The starting design is an 83-residue minibinder that lays its first strand along an exposed strand of its target, the [ribosomal protein bS18]-alanine N-acetyltransferase from Acidobacteriota. All structures and binding outcomes described here come from computation, not measurement.

Target sequence: MNLANQRCFKRSESYSRKIFRHLLSHPKTIGYCAITSDNQLVAFIFATFDDDGTGHISTLGVLPEHRRKGLAKKLISHVEQMLVKKNITTVKLEVRVSNSEAQGLYRQLGYTIVQRLKSYYSDGEDGFLMVKSLV

Starting design: QNYLILALRVEFDGELKPEQEKVVEKYLDILEELIKLLGKVSAEERIKLVKEANKKVEKIKKENPDFPLRLGEFLFGESPDDQ

Modelled complex:
């Protein structure tokens, strides 16, 4: 291993620039970001979509101080509305089996568990695959 | 607490090519500059800032037709519901 594989110029970039870089580096991606009045990026959602009519919420993050304020629900709503405009009929996501709060939110929004994913997360925790029909 | 919602879309085929990294940096410069200003101005000025950012984006898109970025309309949110 050598340091030549590191992108040194990326190590100094801000949190918001890192989030935007992630979005801009993936094809067929939509994103929404929540920004406070003091210009802090505090929540984000990314979704990919395919020509077969499927969408995938790949990333959803909310800073701890800003959780339980409806940001996740609002961001998911924006993604779903845009996916409908793109003729996407099905949306999927994964959630930790231990994250009952997020599971509850997704069920409230019309997602259902369709599969348990063994050792899906890097620490060995299982995930649930959840799916929602947009039609 | 009020939140500003920034909408972004990236639609290109295939993988990001190495030569397109400079284009990504240009978009990132525009987005970072925009975020630094959005929370400090009136609602009327936010619309103007977004229009100015979109003009810069459109110039880059004309110069780089294979890597389109659509900087969507800003959606301004109110305090959201509790979970």
């Amino acid at each position: 291993m050598n340091l030549a594989n590191q992108r040194c110029f990326k190590r100094s970039e801000s949190y918001s620039r890192k989030i935007f870089r992630h979005l801009l580096s993936h094809p067929k991606t939509i994103g929404y970001c929540a920004i406070t009045s003091d210009n802090q990026l505090v929540a984000f959602i990314f979704a990919t979509f395919d020509d077969d009519g499927t969408g995938h919420i790949s990333t959803l993050g909310v800073l701890p101080e800003h959780r339980r304020k409806g940001l996740a629900k609002k961001l998911i709503s924006h993604v779903e509305q845009m996916l409908v405009k793109k003729n996407i009929t099905t949306v999927k996501l994964e959630v930790r089996v231990s994250n009952s709060e997020a599971q509850g939110l997704y069920r409230q929004l019309g997602y259902t568990i369709v599969q348990r994913l063994k050792s899906y997360y890097s620490d060995g925790e299982d995930g649930f695959l959840m799916v929602k029909s947009l039609v | 607490q009020n939140y500003l919602i920034l909408a972004l879309r990236v639609e290109f085929d295939g993988e990001l090519k190495p030569e397109q990294e400079k284009v990504v940096e240009k978009y990132l410069d525009i987005l970072e500059e925009l975020i630094k200003l959005l929370g400090k101005v009136s609602a009327e000025e936010r619309i103007k800032l977004v229009k100015e950012a979109n003009k810069k984006v459109e110039k880059i898109k004309k110069e780089n037709p294979d890597f389109p970025l659509r900087l969507g309309e800003f959606l301004f949110g109110e305090s959201p519901d509790d979970q």

Binder residues Leu4, Leu6, Leu8 and Val10 form backbone hydrogen bonds with the target between Lys28 and Ile35. On one side of this pairing, the binder's first helix covers a target helix bearing Arg17, Phe20, Arg21 and Leu24. On the other, binder Tyr3, Ile5 and Ala7 face a surface that includes the target's Tyr32, Ala34, Leu71 and His78.

Round 1 tries I5R in the binder's first strand, and predicted binding is weaker. Ile5 rests against target Tyr32, Ala34 and His78. Arginine reaches His78 and hydrogen-bonds to it but leaves the other two, suggesting that a polar contact is a poor exchange for compact hydrophobic coverage here. The starting design remains the current lead.

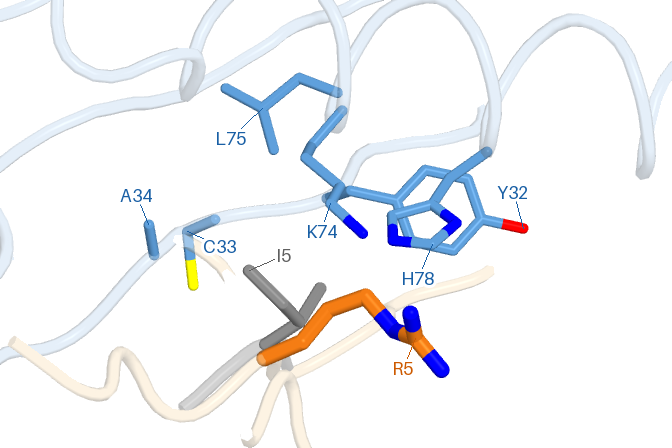
I5R near target Tyr32, Ala34 and His78, with the old side chain in gray, the new one in orange and target residues in blue. Throughout, dashed lines are the polar contacts of just the one model drawn; the discussion ignores those that don't recur across predictions.

Round 2 combines L6V with Q83A, and the modelled interface deteriorates. On the strand, Leu6 touches target Phe20 and Ile35, while the shorter valine keeps the backbone pairing but reaches only Ile35. Binder position 83 has no lasting contact in either form. Losing Phe20 is a plausible cause, though the replacements are not tested separately.

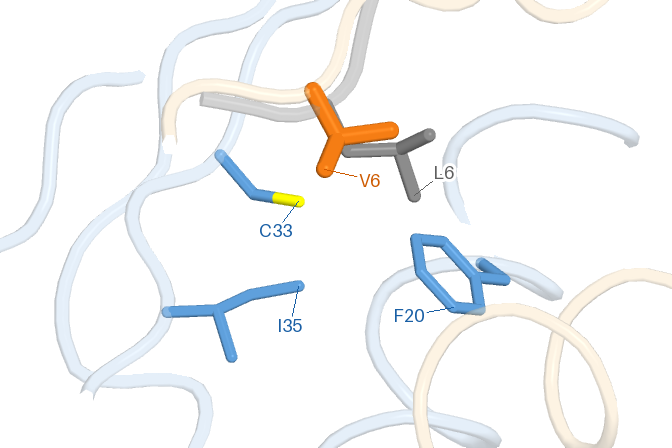
L6V with target Phe20, Cys33 and Ile35.

With L28M in round 3, the design is predicted to bind more weakly. Leu28, on the first helix, lies against target Arg17, Phe20, Arg21 and Leu24. Methionine gives up Leu24, and binder Val10 loses its backbone bond to target Lys28. The flexible, unbranched side chain may fit between the helices less well.

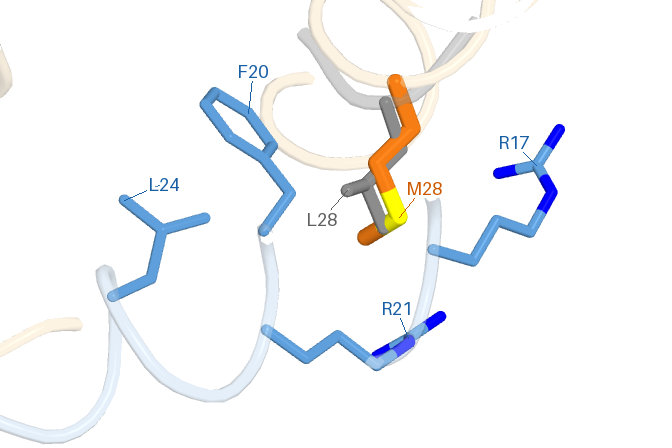
L28M among target Arg17, Phe20, Arg21 and Leu24.

The replacement in round 4, A7L, is computed to be unfavorable. Alanine and leucine both touch target Tyr32, so the added bulk finds no new partner. Neighboring contacts rearrange, with binder Leu8 leaving target Leu23 and binder Leu28 leaving target Phe20, perhaps because the larger side chain shifts the strand.

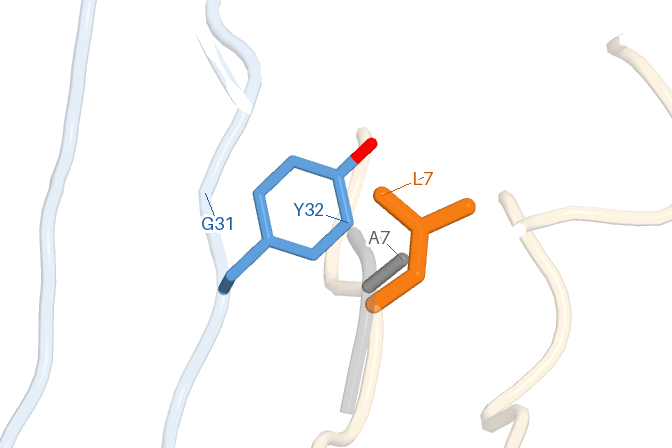
A7L beside target Gly31 and Tyr32.

Round 5 introduces L4D, and the modelled interface deteriorates. Position 4 bonds to target Ile35 through its backbone, as it still does with aspartate, so its own contacts do not explain the result. Aspartate is a poor strand former and might loosen the pairing.

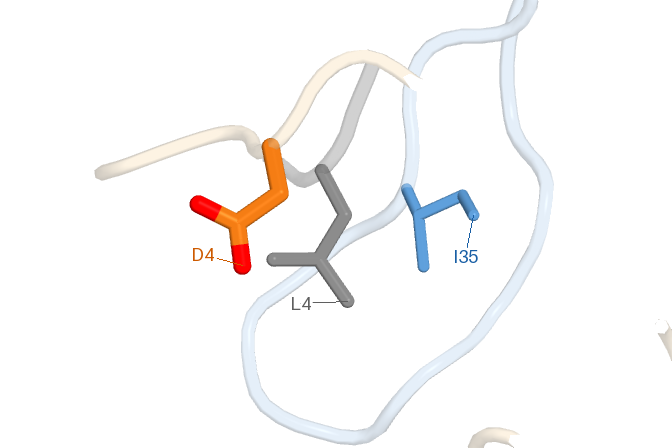
L4D next to target Ile35.

In round 6, I35V makes predicted binding stronger. The binder's Ile35, late in the first helix, sits against the target's Phe20 and Ile35, and valine keeps both with one carbon fewer. No new contact accounts for the gain, although a smaller side chain may let the helix settle more comfortably. This design becomes the current lead.

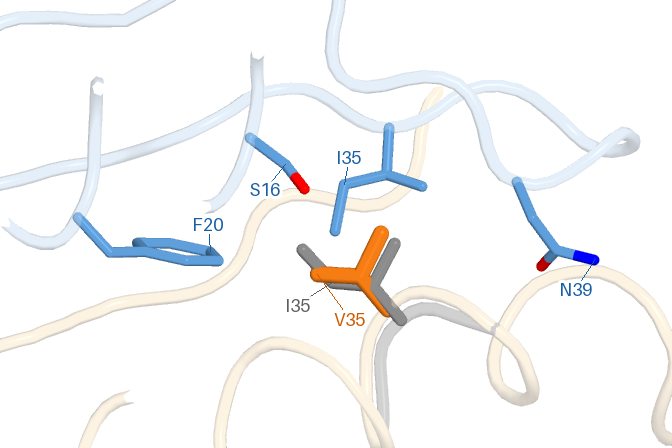
I35V with target Ser16, Phe20, Ile35 and Asn39.

Round 7 makes F12R in the loop after the first strand, and the modelled interface improves. Phe12 leans on target His26 and Pro27. Arginine keeps Pro27 and adds hydrogen bonds to the backbone of target Leu24 and Ser25. These residues end a helix, where free carbonyl groups suit a positively charged donor, which probably explains the gain. The current lead now carries I35V and F12R.

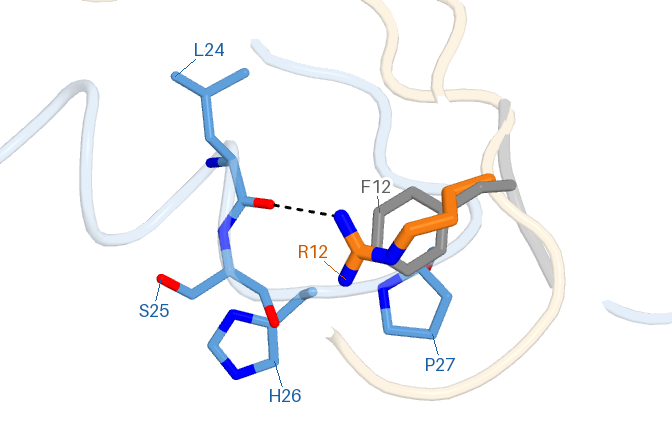
F12R beside target Leu24, Ser25, His26 and Pro27.

L4K and L28V come together in round 8, and predicted binding is much weaker. Lys4 preserves the backbone bond to target Ile35. Val28 retains target Arg17, Phe20 and Arg21 but not Leu24, while binder Glu32 trades its salt bridge with target Arg17 for hydrogen bonds. The drop cannot be assigned to either replacement from this pair alone.

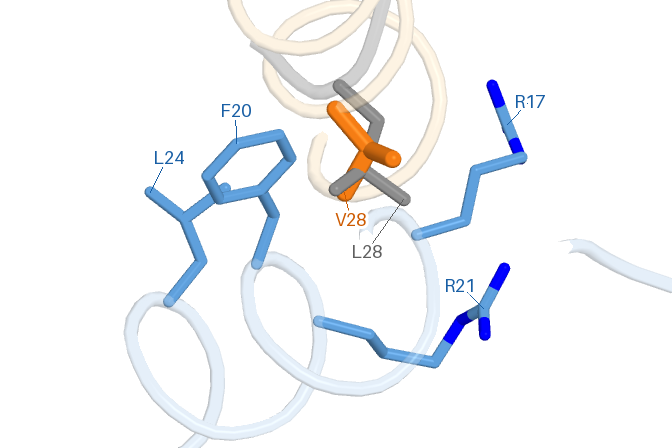
L28V among target Arg17, Phe20, Arg21 and Leu24.

Round 9 pairs Q1D with L28M, and the modelled interface deteriorates sharply. At the binder's N-terminus, Gln1 only grazes the target, whereas Asp1 forms a salt bridge with target Lys69. Met28, however, lacks leucine's contacts with target Phe20 and Leu24, and binder Tyr27 and Phe67 also leave Leu24. The thinner hydrophobic packing echoes round 3, though Asp1 may share responsibility.

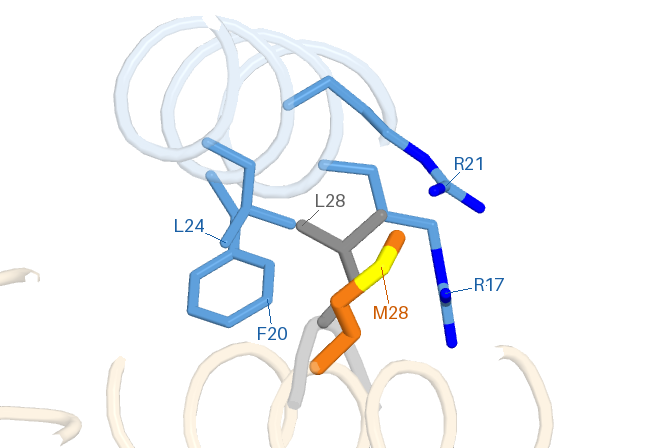
L28M with target Arg17, Phe20, Arg21 and Leu24.

Round 10 tests L37K, which is computed to be strongly unfavorable. This position near the end of the first helix only brushes target Asn39, whether leucine or lysine, and the contacts offer no explanation. Leucine may help hold the binder's own fold together.

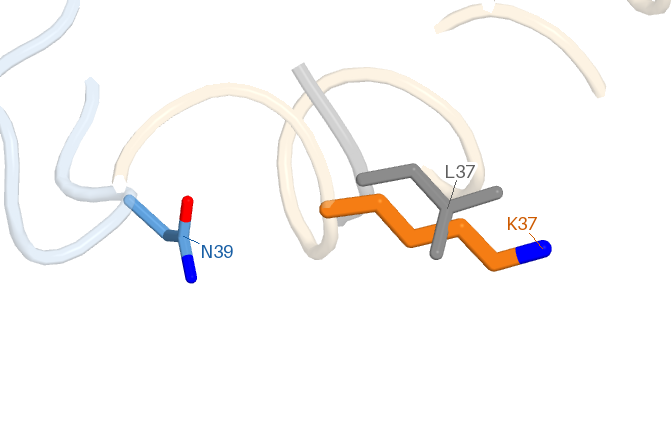
L37K near target Asn39.

With Q1L and L31I in round 11, the design is predicted to bind far more weakly. Leu1 stays at the fringe of the interface, and Ile31, in the first helix, touches target Phe20 as leucine does. Elsewhere, binder Leu6 loses target Phe20, and binder Val24 and Tyr27 lose target Leu24. This round does not show which replacement is responsible.

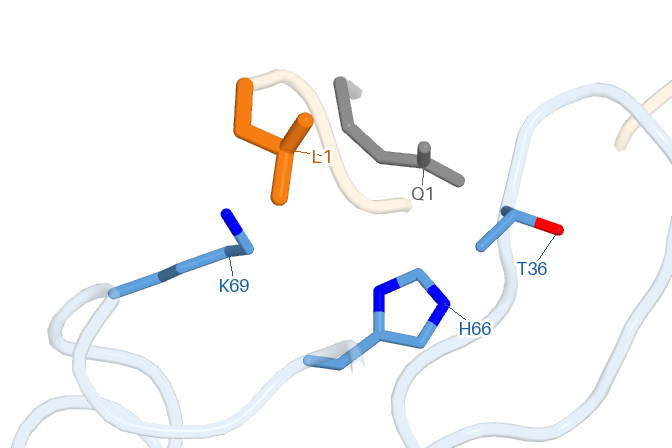
Q1L near target Thr36, His66 and Lys69.

Round 12 changes adjacent strand residues, L8F and R9N, and predicted binding is weaker. Phe8 keeps target Phe20 and Leu23 and spreads onto Gly31 and Cys33, but binder Leu6 loses target Phe20 and binder Val10 loses target Leu24. Asn9 removes a positive charge close to target Lys86, yet surrenders arginine's packing against target Ile30 and Met82. Crowding by the ring, the lost packing, or both could be at work.

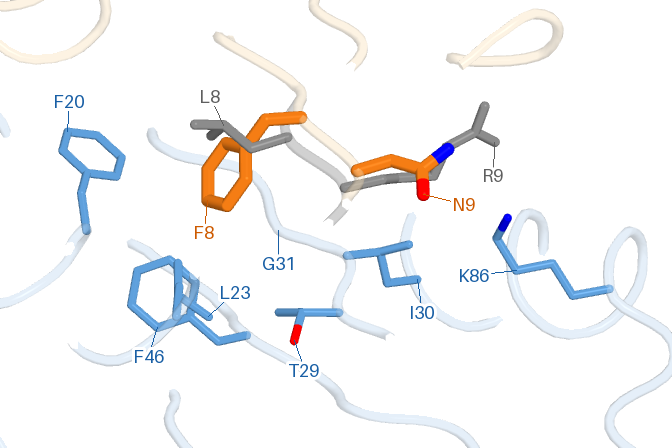
L8F and R9N with target Phe20, Leu23, Thr29, Ile30, Gly31 and Lys86.

L31F, in round 13, is computed to be unfavorable. Phenylalanine keeps target Phe20 and also reaches target Leu24, but binder Leu6 again loses Phe20. A large ring in this shared space may displace its neighbors, so an extra contact need not mean a better fit.

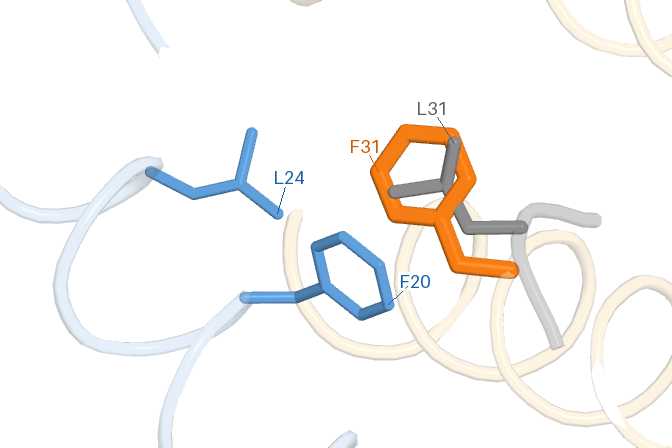
L31F against target Phe20 and Leu24.

In round 14, E15L makes the modelled interface deteriorate markedly. The loop residue Glu15 only skims target Ser25 and Pro27, and leucine finds no stable partner. More distant contacts slip, including that of binder Phe67 with target Leu24. The local contacts do not explain so large a drop, though a hydrophobic residue may suit this loop poorly.

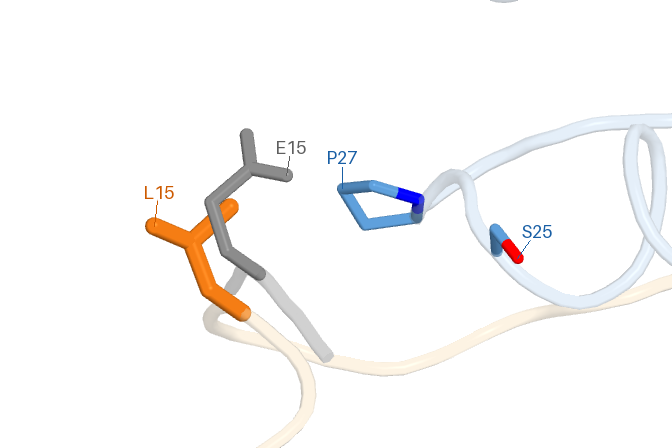
E15L near target Ser25 and Pro27.

Round 15 tries F76D in the binder's second strand, and predicted binding is essentially unchanged. Phe76 lies against target Lys74, and aspartate keeps that contact while adding a salt bridge. The charge pair may simply offset the ring's lost surface and the cost of shedding water. The current lead keeps phenylalanine.

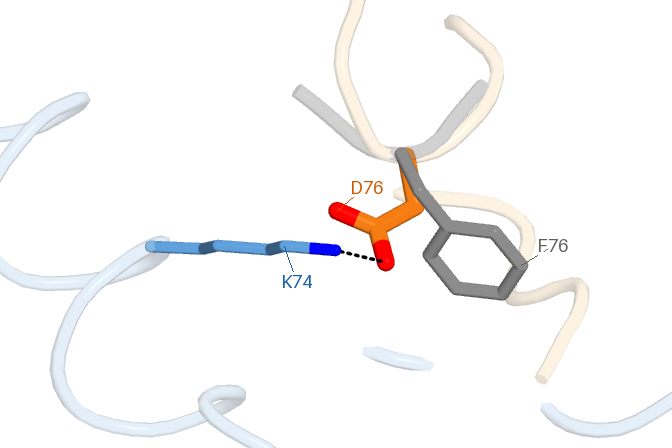
F76D beside target Lys74.

Round 16 makes L31I alone, and the modelled interface holds about level. Both side chains touch target Phe20, so an aliphatic residue of the same size seems tolerated where phenylalanine is not. The large drop in round 11 therefore points to Q1L or to the combination. The current lead retains Leu31.

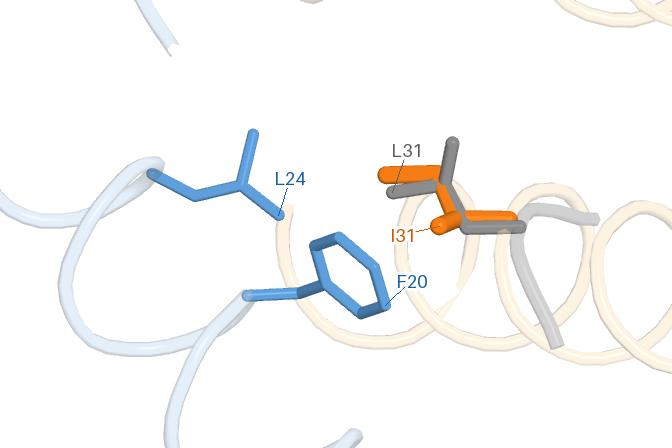
L31I with target Phe20 and Leu24.

After F67I in round 17, the design is predicted to bind much more weakly. Phe67 reaches from a binder loop to target Leu24, a contact isoleucine does not sustain. Binder Leu69 and Arg12 also lose their hold on target Leu24, and binder Leu6 leaves target Phe20. The ring appears to support the arrangement of several residues around this patch.

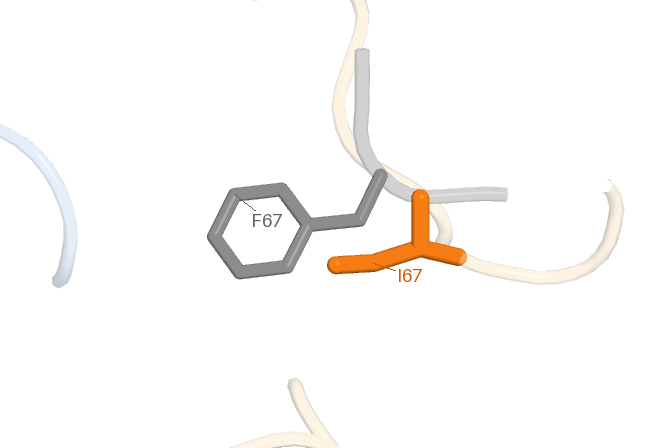
F67I, with the old binder laid onto the new pose and no target residue close enough to be drawn.

Round 18 combines L8V with L28V, and predicted binding is stronger. Val8 keeps target Leu23 and the backbone bond to target Gly31 but releases Phe20, while Val28 releases target Leu24. Binder Val10 gains packing against target Thr29, and binder Glu32 exchanges its salt bridge with target Arg17 for contacts with target Ser16. The smaller side chains may let strand and helix seat better together. Since L28V also belongs to the much weaker design of round 8, the credit stays with the pair, and both enter the current lead.

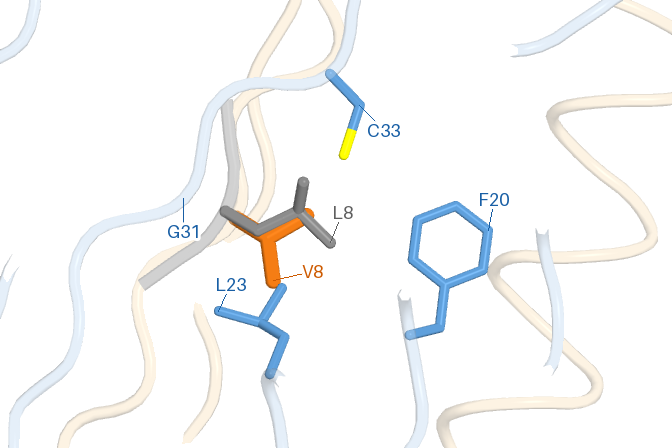
L8V with target Phe20, Leu23, Gly31 and Cys33.

Round 19 applies V28M, and the modelled interface deteriorates. Methionine touches the same target residues as valine, Arg17, Phe20 and Arg21, but binder Leu6 loses target Phe20 and binder Val10 loses target Thr29. As in rounds 3 and 9, the long side chain seems to disturb nearby packing, and the current lead keeps valine.

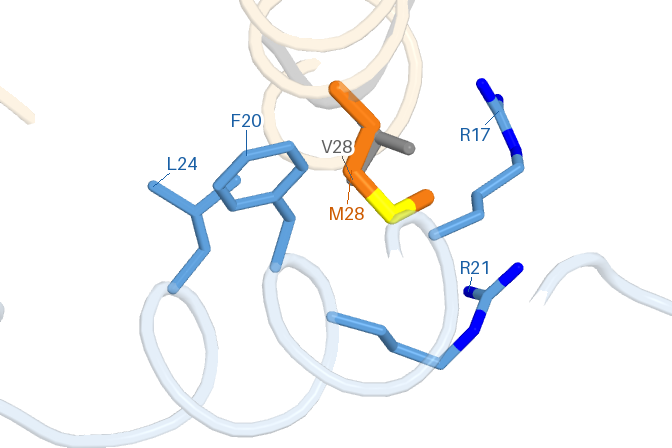
V28M among target Arg17, Phe20, Arg21 and Leu24.

The best design overall comes from round 18 and carries L8V, F12R, L28V and I35V. It is predicted to bind far more tightly than the starting design, and its interface is modelled with confidence.

Final design: QNYLILAVRVERDGELKPEQEKVVEKYVDILEELVKLLGKVSAEERIKLVKEANKKVEKIKKENPDFPLRLGEFLFGESPDDQ

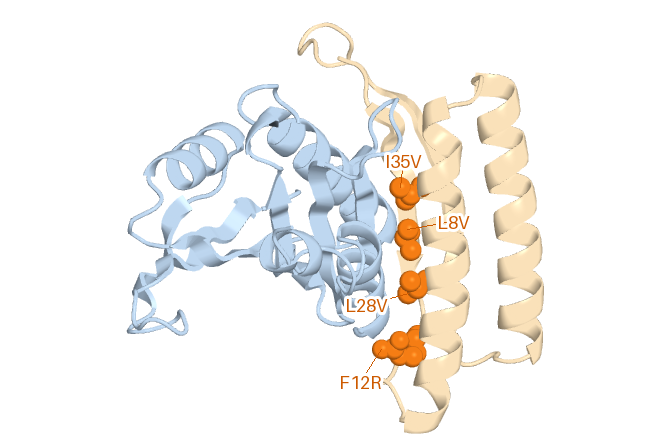
The final complex, with the target in pale blue, the binder in pale orange and the side chains that differ from the start as orange spheres.

For this target, the predictions favor a binder strand that pairs through the backbone at positions 4, 6, 8 and 10. On one face, binder Tyr3 packs among target Thr36, Val42 and Leu71 and hydrogen-bonds to target His66, while hydrophobic Ile5 and small Ala7 cover target Tyr32. On the other, target Phe20, Leu23 and Leu24 are best met by modest aliphatic side chains: leucine at binder position 6, leucine or isoleucine at 31, valine at 35, and valines at 8 and 28 as a pair. The aromatic Phe67 completes the cover over target Leu24.

At the edges, the predictions favor arginine at binder position 12, bonding to the end of the target helix. Binder Glu25 and Asp29 complement the basic Arg17 and Arg21 on that helix, although these acids are not varied. The modelled outcomes argue against arginine at binder position 5, leucine at 7, methionine at 28, phenylalanine at 31 and isoleucine at 67. They also counsel care with binder Gln1, Leu4, Glu15 and Leu37, whose side chains do little at the interface, yet every design that replaces one is predicted to bind more weakly.